# Mutating a minibinder against an ACT domain-containing protein

The target was an ACT domain-containing protein from Planctomycetota, or possibly one domain of it.

Target sequence: MFTPATQFSIFLINKPAILAKVCESLADKKVNLRAITLMDSVEHGVFRIVPEDAEKCREVLKKLDLPMTESEVLSAEMPNRPGALADLCTILNHERISIKYAYVTSGAGGGRTIGIFKVNDAKKALKIKPAGKSKGRREKQIARKSRAIRGK

Starting binder sequence: GDEQRREFERLAEQIREEAAKSGDPEEIRAIQSALARLKENRDENIAFYVPVLQLLLRLLIEYNRSQ

Predicted starting complex, target first:
Amino acid sequence: MFTPATQFSIFLINKPAILAKVCESLADKKVNLRAITLMDSVEHGVFRIVPEDAEKCREVLKKLDLPMTESEVLSAEMPNRPGALADLCTILNHERISIKYAYVTSGAGGGRTIGIFKVNDAKKALKIKPAGKSKGRREKQIARKSRAIRGK
Amino acid sequence: GDEQRREFERLAEQIREEAAKSGDPEEIRAIQSALARLKENRDENIAFYVPVLQLLLRLLIEYNRSQ
């Protein structure tokens, strides 16, 4: 369901070369990304990065001496279809967990969708179990197998 | 995939053109170095680099208009 991840939030200033240096540094050290986003306005946006290797990313970003924070976020793989993000938000709301923000991105290779959630109670969210199996669907599936066997 | 690579190259060319207008050699060099490094990376990060280049281009356009 949800897994923990480290997010780095870099407070951009209105200078294109600074964003370029951040991107160059991550690429130079081969920091693989799980998710990214830009929030707020173009001039004063927040660039958020969720790397695959948090320690490697931290080492790279610390050398840039930029205003930044680290946060614990939730990561979830989801189907790449409409409503998938809303389904996860509904699960969190049902458990009375507040979402401060969320975003989705394609993973590397473009095959999977990853949702990132900043919530007020990550420990509670990490204990949520996947929804149970549908009993009605299983009963119909068993009945269909029984008919197929008799049809022999 | 191939669409992402084409979009990357399209954005990179636009960024080079826009950076040249700034007239600031250090800005131009930083941007060119970043583009070269991003291009050398594995395809597995290409999906993330396209939005980053879109942002970089937008910032460059606004920077050049404020001169």

All structures and effects on binding described here were predicted by computer, and none was measured in an experiment.

1. The first mutant carried asparagine in place of Glu27 and arginine in place of Ala30, both in the binder's second helix. It scored far below the starting design. Glu27 had rested against target Ala17 and hydrogen-bonded to its backbone, while Ala30 had only grazed target Ala17, Ala20 and Glu24. The mutant could not be placed reliably on the target, so its contacts were unknown. Lost reach at position 27 or crowding at position 30 could have been responsible.

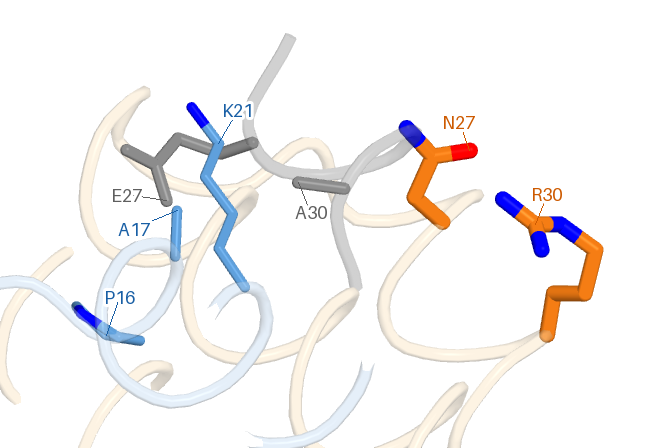
Asparagine in place of Glu27 and arginine in place of Ala30, overlaid on the earlier design's pose near target Pro16, Ala17 and Lys21, with old side chains gray, new ones orange and target residues blue. In every panel, a dashed line is a polar contact in that particular model; the text follows the consensus of the predictions, so the two can differ.

2. Tyrosine in place of Arg37, further along helix 2, was predicted to diminish binding sharply. The arginine had lain across target Glu24, Ala27 and Asp28 and formed a salt bridge with Asp28. No dependable complex emerged with tyrosine. A rigid, neutral ring was probably a poor substitute for a flexible, positively charged side chain beside these acidic residues.

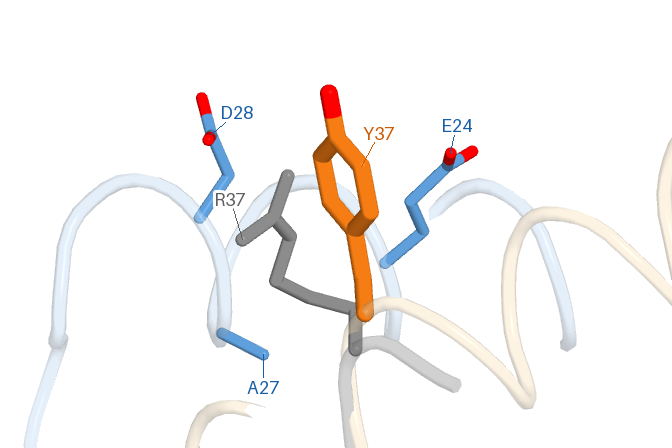
Tyrosine in place of Arg37, with target Glu24, Ala27 and Asp28.

3. Threonine in place of Asn45, in the loop between binder helices 2 and 3, was strongly disfavored by the calculation. Asn45 had hydrogen-bonded to target Asn32 and to the backbone of target Leu33. The mutant's binding geometry was uncertain, but threonine is shorter and lacks an amide, so it may have been unable to reach the same partners.

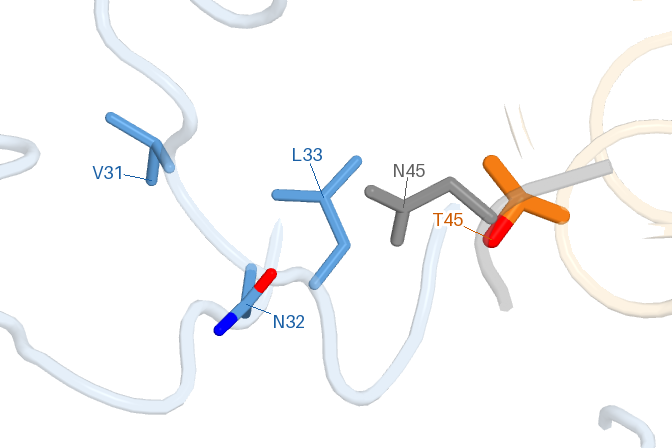
Threonine in place of Asn45, beside target Val31, Asn32 and Leu33.

4. With methionine in place of Leu56, in helix 3, the binder scored below the starting design. Leucine had made nonpolar contact with target Pro16 and Leu19, and the mutant gave no trustworthy arrangement for comparison. Since methionine is also hydrophobic, the result suggested that leucine's compact, branched shape mattered here.

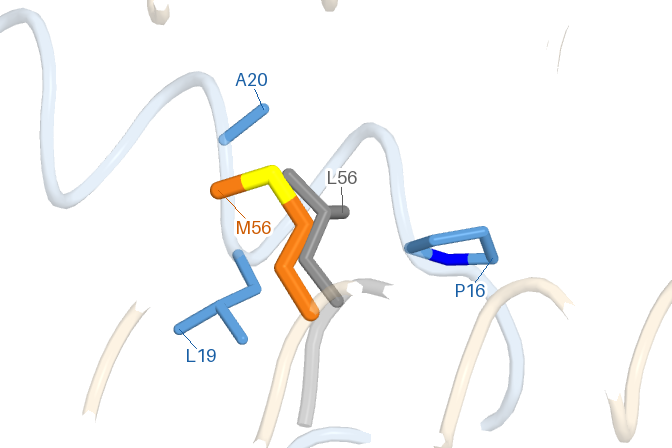
Methionine in place of Leu56, with target Pro16, Leu19 and Ala20.

5. This mutant combined methionine in place of Ser33, in helix 2, with tryptophan in place of Leu60, in helix 3. The pair was computed to be highly unfavorable. Ser33 had hydrogen-bonded to target Glu24, and Leu60 had leaned on target Pro16. Methionine could not supply that bond, and tryptophan may have been too bulky, but the complex was too uncertain to assign the loss to either.

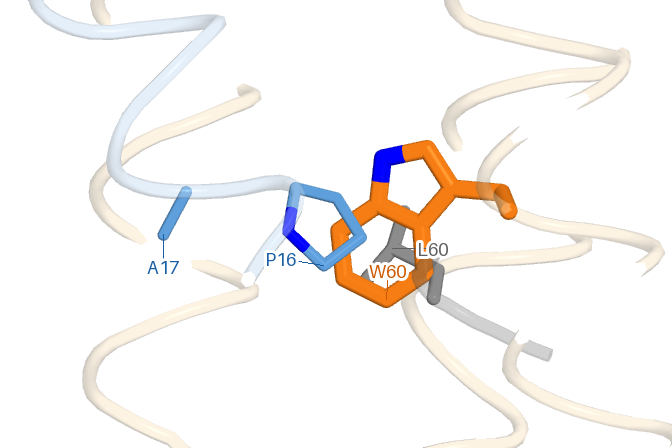
Tryptophan in place of Leu60, near target Pro16 and Ala17.

6. Aspartate in place of Glu27 was predicted to diminish binding relative to the starting design, still the best design so far. Glutamate had pressed against target Ala17 and hydrogen-bonded to its backbone, whereas aspartate hardly reached that residue. The charge was unchanged, so shortening the side chain by one carbon was the likely cause.

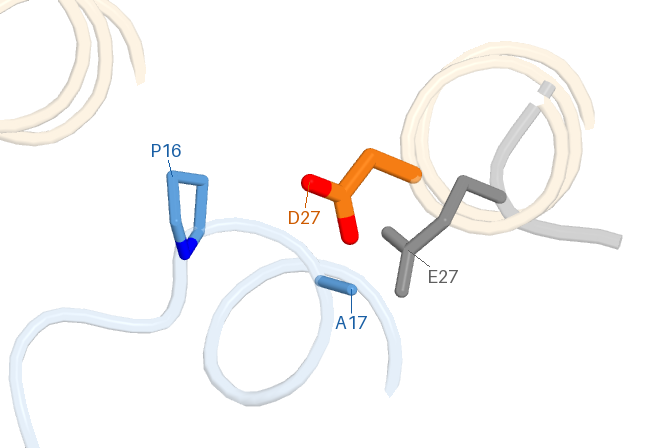
Aspartate in place of Glu27, beside target Pro16 and Ala17.

7. Three mutations came together: glutamine in place of Asn45 in the loop, and isoleucine in place of Phe48 and methionine in place of Leu55 in helix 3. The mutant scored far above the starting design and became the best design so far. Gln45 kept the hydrogen bond to the backbone of target Leu33, but now lay against target Asn32 without bonding to it. Ile48 retained phenylalanine's contacts with target Leu33, Arg34 and Ile36, giving up Ala35 and Thr105. Met55 stayed on target Leu38 and exchanged target Leu19 for Asp40. Elsewhere, binder Tyr49 settled against target Cys23 and Leu33, while binder Val52 left target Cys23 and binder Leu59 left target Leu19. Helix 3 may have found a better seat against the target's strands, though no single mutation could be credited. All three were carried forward.

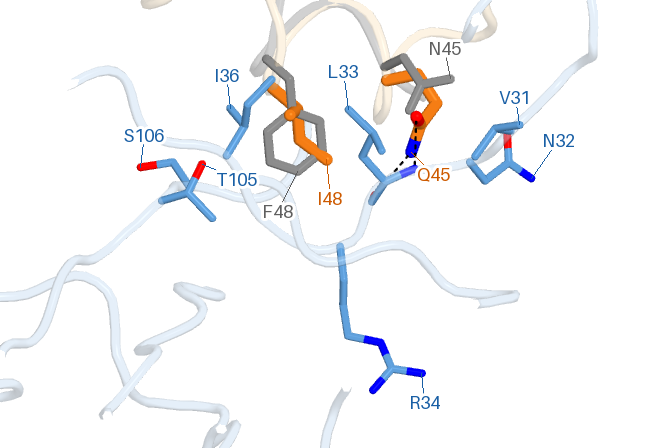
Isoleucine in place of Phe48 and glutamine in place of Asn45, with target residues including Asn32, Leu33, Arg34, Ile36 and Thr105.

8. Leucine in place of Ala34, in helix 2, scored far below the new best design so far. Alanine's methyl group had sat against Ala20 and Glu24 on a target helix. With leucine, the calculation found no convincing way to seat the binder, plausibly because the two helices approached too closely to admit a larger side chain.

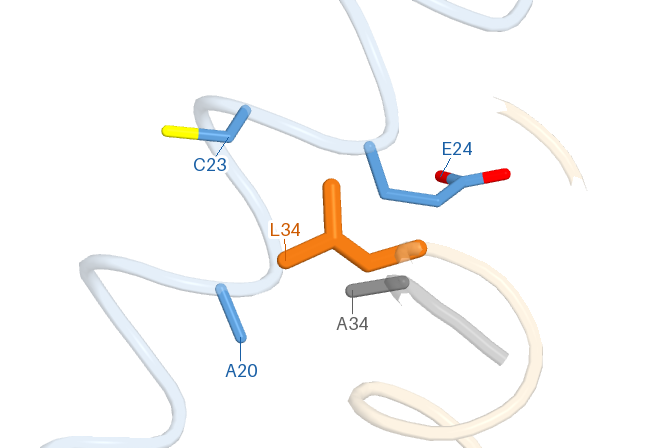
Leucine in place of Ala34, facing target Ala20, Cys23 and Glu24.

9. Asparagine in place of Ile48, together with alanine in place of Leu56, was predicted to diminish binding greatly. Ile48 had covered target Leu33, Arg34 and Ile36, and Leu56 had covered target Pro16 and Leu19. The new contacts could not be established. Making one helix 3 residue polar and truncating the other presumably removed useful hydrophobic surface, although their shares of the loss were unknown.

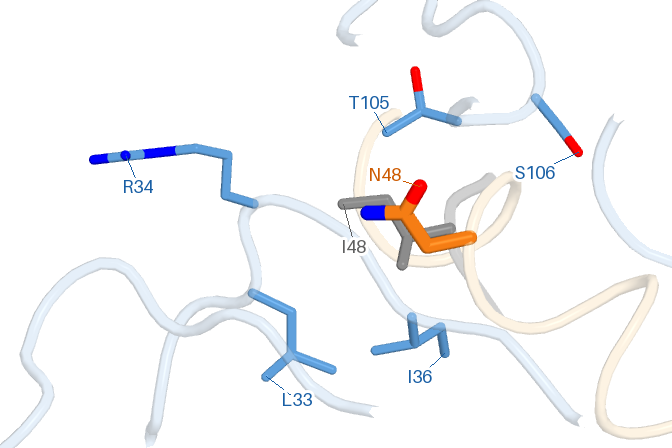
Asparagine in place of Ile48, with target Leu33, Arg34, Ile36, Thr105 and Ser106.

10. Tyrosine in place of Leu56 was computed to be very unfavorable. It kept leucine's contacts with target Pro16 and Leu19 and even added a hydrogen bond to the Pro16 backbone. However, binder Ile48 lost contact with target Ile36, and a salt bridge between binder Arg58 and target Asp40 disappeared. Accommodating the ring may have displaced helix 3, at a cost that the new bond did not repay.

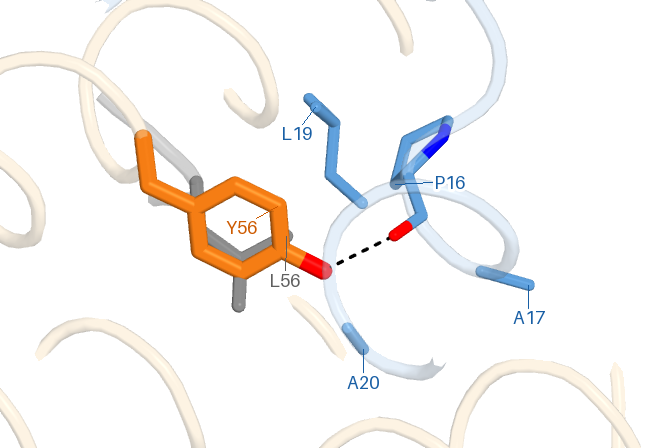
Tyrosine in place of Leu56, among target Pro16, Ala17, Leu19 and Ala20.

11. Helix 3 next received methionine in place of Val52 and glutamate in place of Leu59. The calculation heavily disfavored this mutant. Val52 had nestled among target Leu19, Ile36 and Phe47, while Leu59 had only skimmed target Asn14, Pro16 and Leu19. No reliable bound structure was obtained. Methionine might have overfilled the hydrophobic recess, or glutamate might have brought a charge too near nonpolar surface.

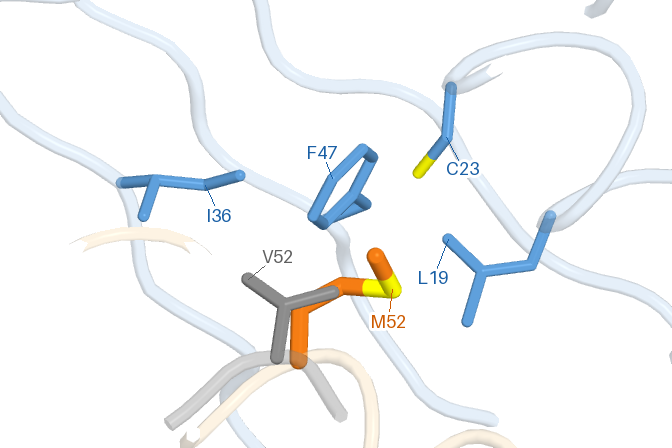
Methionine in place of Val52, with target Leu19, Cys23, Ile36 and Phe47.

12. With valine in place of Ala34, the binder scored far below the best design so far. Valine preserved the contacts with target Ala20 and Glu24 and added target Cys23, so the contacts alone did not explain the drop. Taken with the leucine mutant, the result suggested that even modest extra bulk here disturbed the close fit between the helices.

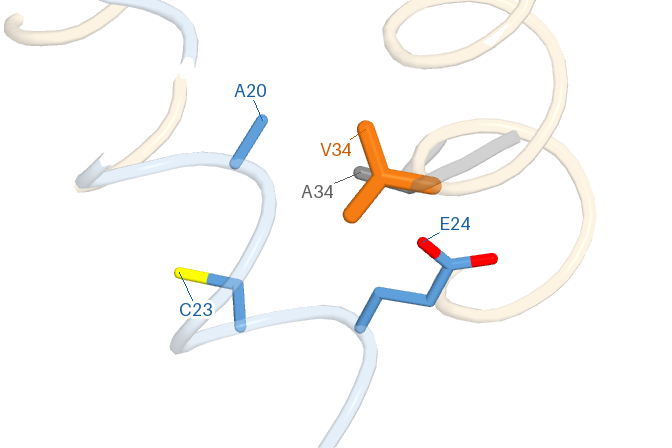
Valine in place of Ala34, facing target Ala20, Cys23 and Glu24.

13. Tyrosine in place of binder Leu38, in helix 2, was combined with lysine in place of Glu44 and arginine in place of Gln45, in the loop. Together they were predicted to diminish binding severely. Binder Leu38 had touched target Cys23, Glu44 had touched target Ala108, and Gln45 had lain on target Asn32 while hydrogen-bonding to the target's Leu33 backbone. The mutant's position on the target was unresolved. Losing that bond, adding bulk or making the loop more positive could each have contributed.

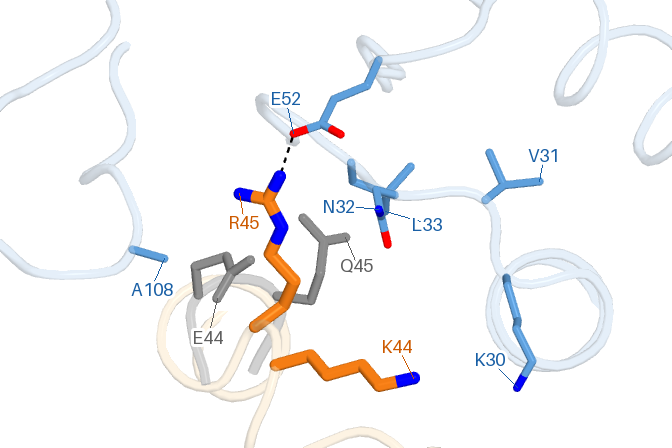
Arginine in place of Gln45 and lysine in place of Glu44, with target residues including Lys30, Asn32, Leu33 and Ala108.

14. Tryptophan in place of Glu27, paired with aspartate in place of Glu44, was disfavored by the calculation. In the best design so far, Glu27 only brushed target Pro16 and Ala17, and tryptophan made fuller contact with both. The shorter Asp44 largely withdrew from target Ala108. Binder Leu38 also reached target Ala27, while binder Arg37 came away from target Glu24. These mixed changes pointed to no single cause.

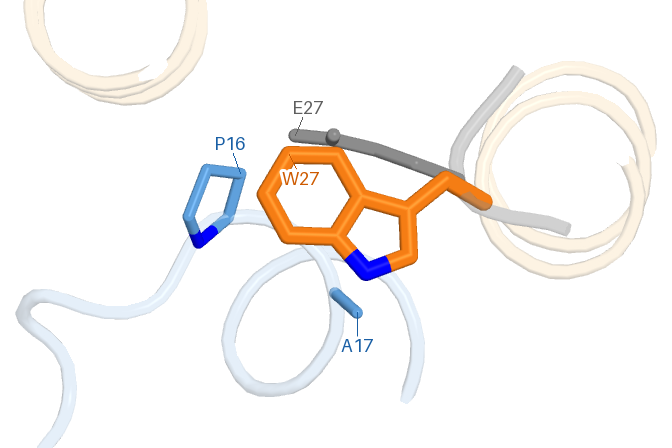
Tryptophan in place of Glu27, beside target Pro16 and Ala17.

15. A mutant with methionine in place of binder Leu38 and tyrosine in place of loop residue Asp43 scored about level with the best design so far. Met38 kept target Cys23 and extended to target Ala27, while neither residue at position 43 engaged the target consistently. Binder Glu27 gained contact with target Ala17, and binder Asn41 hydrogen-bonded to the backbone of target Ala27. The added contacts brought no clear predicted benefit, and neither mutation was kept.

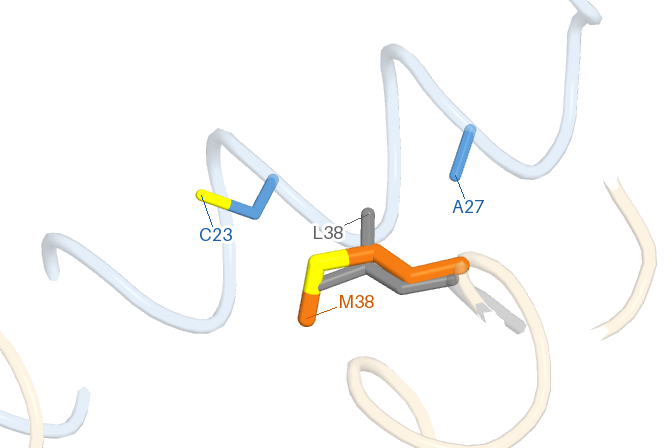
Methionine in place of binder Leu38, with target Cys23 and Ala27.

16. Lysine in place of Ser33, in helix 2, was predicted to boost binding. Serine's hydrogen bond to target Glu24 gave way to lysine lying against the same residue. Binder Glu27 gained contact with target Ala17 and binder Leu59 with target Leu19, although binder Arg58 lost its salt bridge to target Asp40. A positive charge probably suited this acidic part of the target helix, even though lysine formed no modelled salt bridge itself. This mutant became the best design so far.

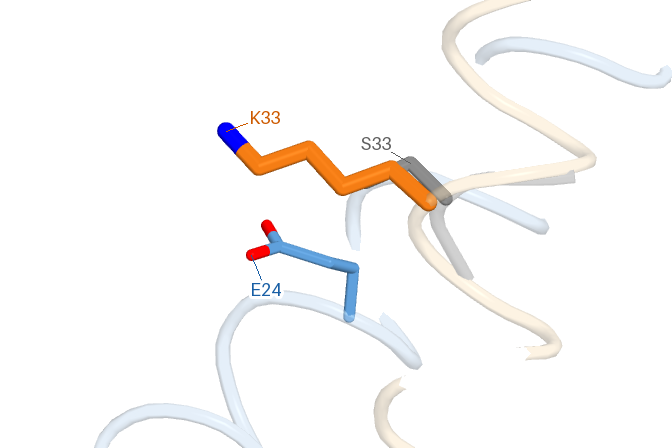
Lysine in place of Ser33, next to target Glu24.

17. Valine in place of Ala47 and methionine in place of Pro51, both in helix 3, were together computed to be favorable. Ala47 had made no lasting contact, and Pro51 had scarcely met target Leu38. Now Val47 reached target Gly107, and Met51 lay on target Ile36 and Thr105. In helix 2, Ala30 met target Ala17, Arg37 added a salt bridge to target Glu24, and Asn41 hydrogen-bonded to the backbone of target Ala27. Binder Ala34 lost target Glu24, and binder Tyr49 left target Cys23 and Leu33. Wider nonpolar coverage may have helped, as may removing a proline from a helix, but the mutations were not tested separately. Both were carried into the best design so far.

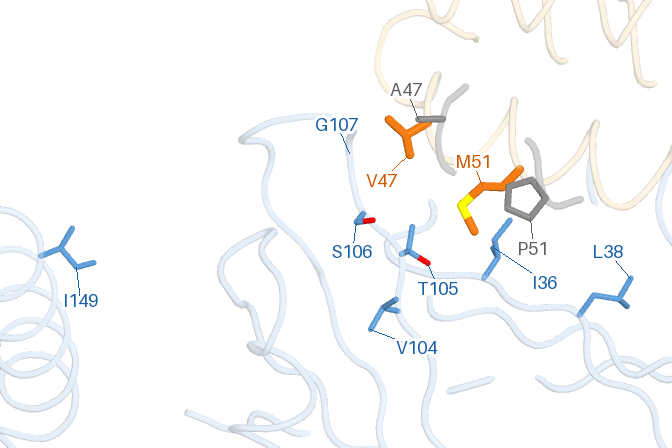
Valine in place of Ala47 and methionine in place of Pro51, with target residues including Ile36, Leu38, Thr105 and Gly107.

18. The next mutant had asparagine in place of Glu27, arginine in place of Ile48 and isoleucine in place of Arg58. It scored below the best design so far. Asn27 lost glutamate's hydrogen bond to the backbone of target Ala17 and made only marginal contact. Where Ile48 had covered target Leu33, Ala35 and Ile36, arginine lay along target Leu33, Arg34 and Thr105 and hydrogen-bonded to the backbones of Leu33, Arg34 and Ser106. Position 58 lost its faint contact with target Leu38. Binder Leu56 gained target Ala20, while binder Val47 left target Gly107. The new hydrogen bonds apparently did not offset the losses, though the shorter residue at 27 might alone have accounted for the result, given the earlier aspartate mutant.

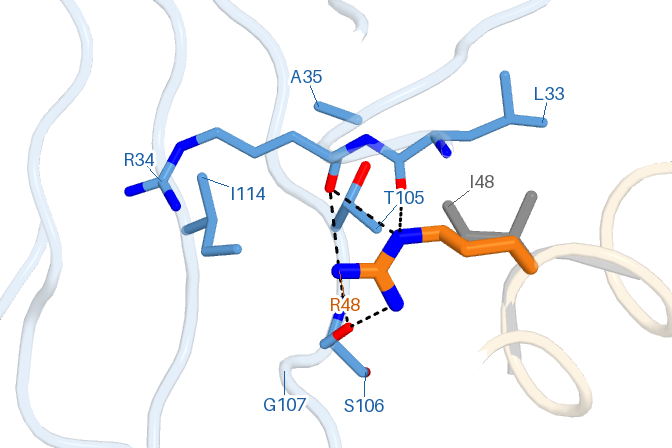
Arginine in place of Ile48, with target residues including Leu33, Arg34, Thr105 and Ser106.

19. Glutamine in place of Glu26, in helix 2, and valine in place of Arg58, in helix 3, left predicted binding essentially unchanged. Glu26 had formed a salt bridge with target Lys21, and Arg58 had just grazed target Leu38. Neither replacement held a persistent contact, suggesting that these interactions contributed little, unless the two effects cancelled. The mutations were not kept.

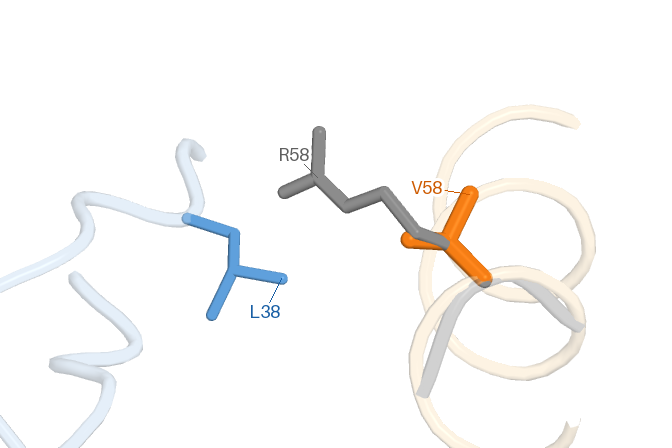
Valine in place of Arg58, near target Leu38.

The best design overall was mutant 17, which scored far above the starting design and had a confidently predicted interface. It differed from the start by Lys33, Gln45, Val47, Ile48, Met51 and Met55.

Final binder sequence: GDEQRREFERLAEQIREEAAKSGDPEEIRAIQKALARLKENRDEQIVIYVMVLQMLLRLLIEYNRSQ

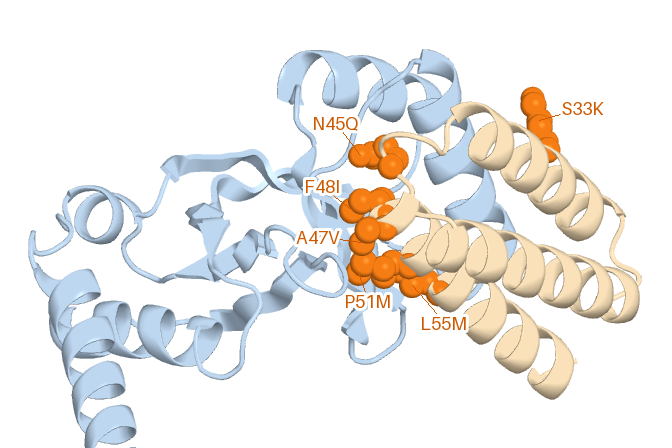
The whole final complex, with the target pale blue, the binder pale orange and the side chains that differ from the start as orange spheres.

Along binder helix 2, the predictions favored complementary charge and a close fit. Arg37 formed salt bridges with target Glu24 and Asp28, and Lys33 lay beside that acidic patch. Position 34 was best left as alanine, facing target Ala20, and position 27 as glutamate, long enough to reach the backbone of target Ala17. In the loop, an amide at position 45, glutamine in the final design, hydrogen-bonded to the backbone of target Leu33.

Along helix 3, the predictions favored a continuous face of nonaromatic, hydrophobic side chains. Val47, Ile48, Met51 and Met55 covered the target's strands and adjoining loops around Ile36, Leu38 and Thr105, although each was introduced alongside other mutations. Val52 met target Cys23, Leu56 and Leu59 covered target Pro16 and Leu19, and Leu60 and Tyr63 also rested on that proline.

The calculations argued against enlarging binder Ala34, shortening Glu27, or putting tyrosine at 37, threonine at 45, or methionine or tyrosine at 56. Polar or charged residues on the hydrophobic face of helix 3 were also disfavored, though tested only in combinations. Extra contacts or hydrogen bonds were not enough by themselves: the predictions favored side chains whose size and chemistry fitted their site while preserving the packing around them.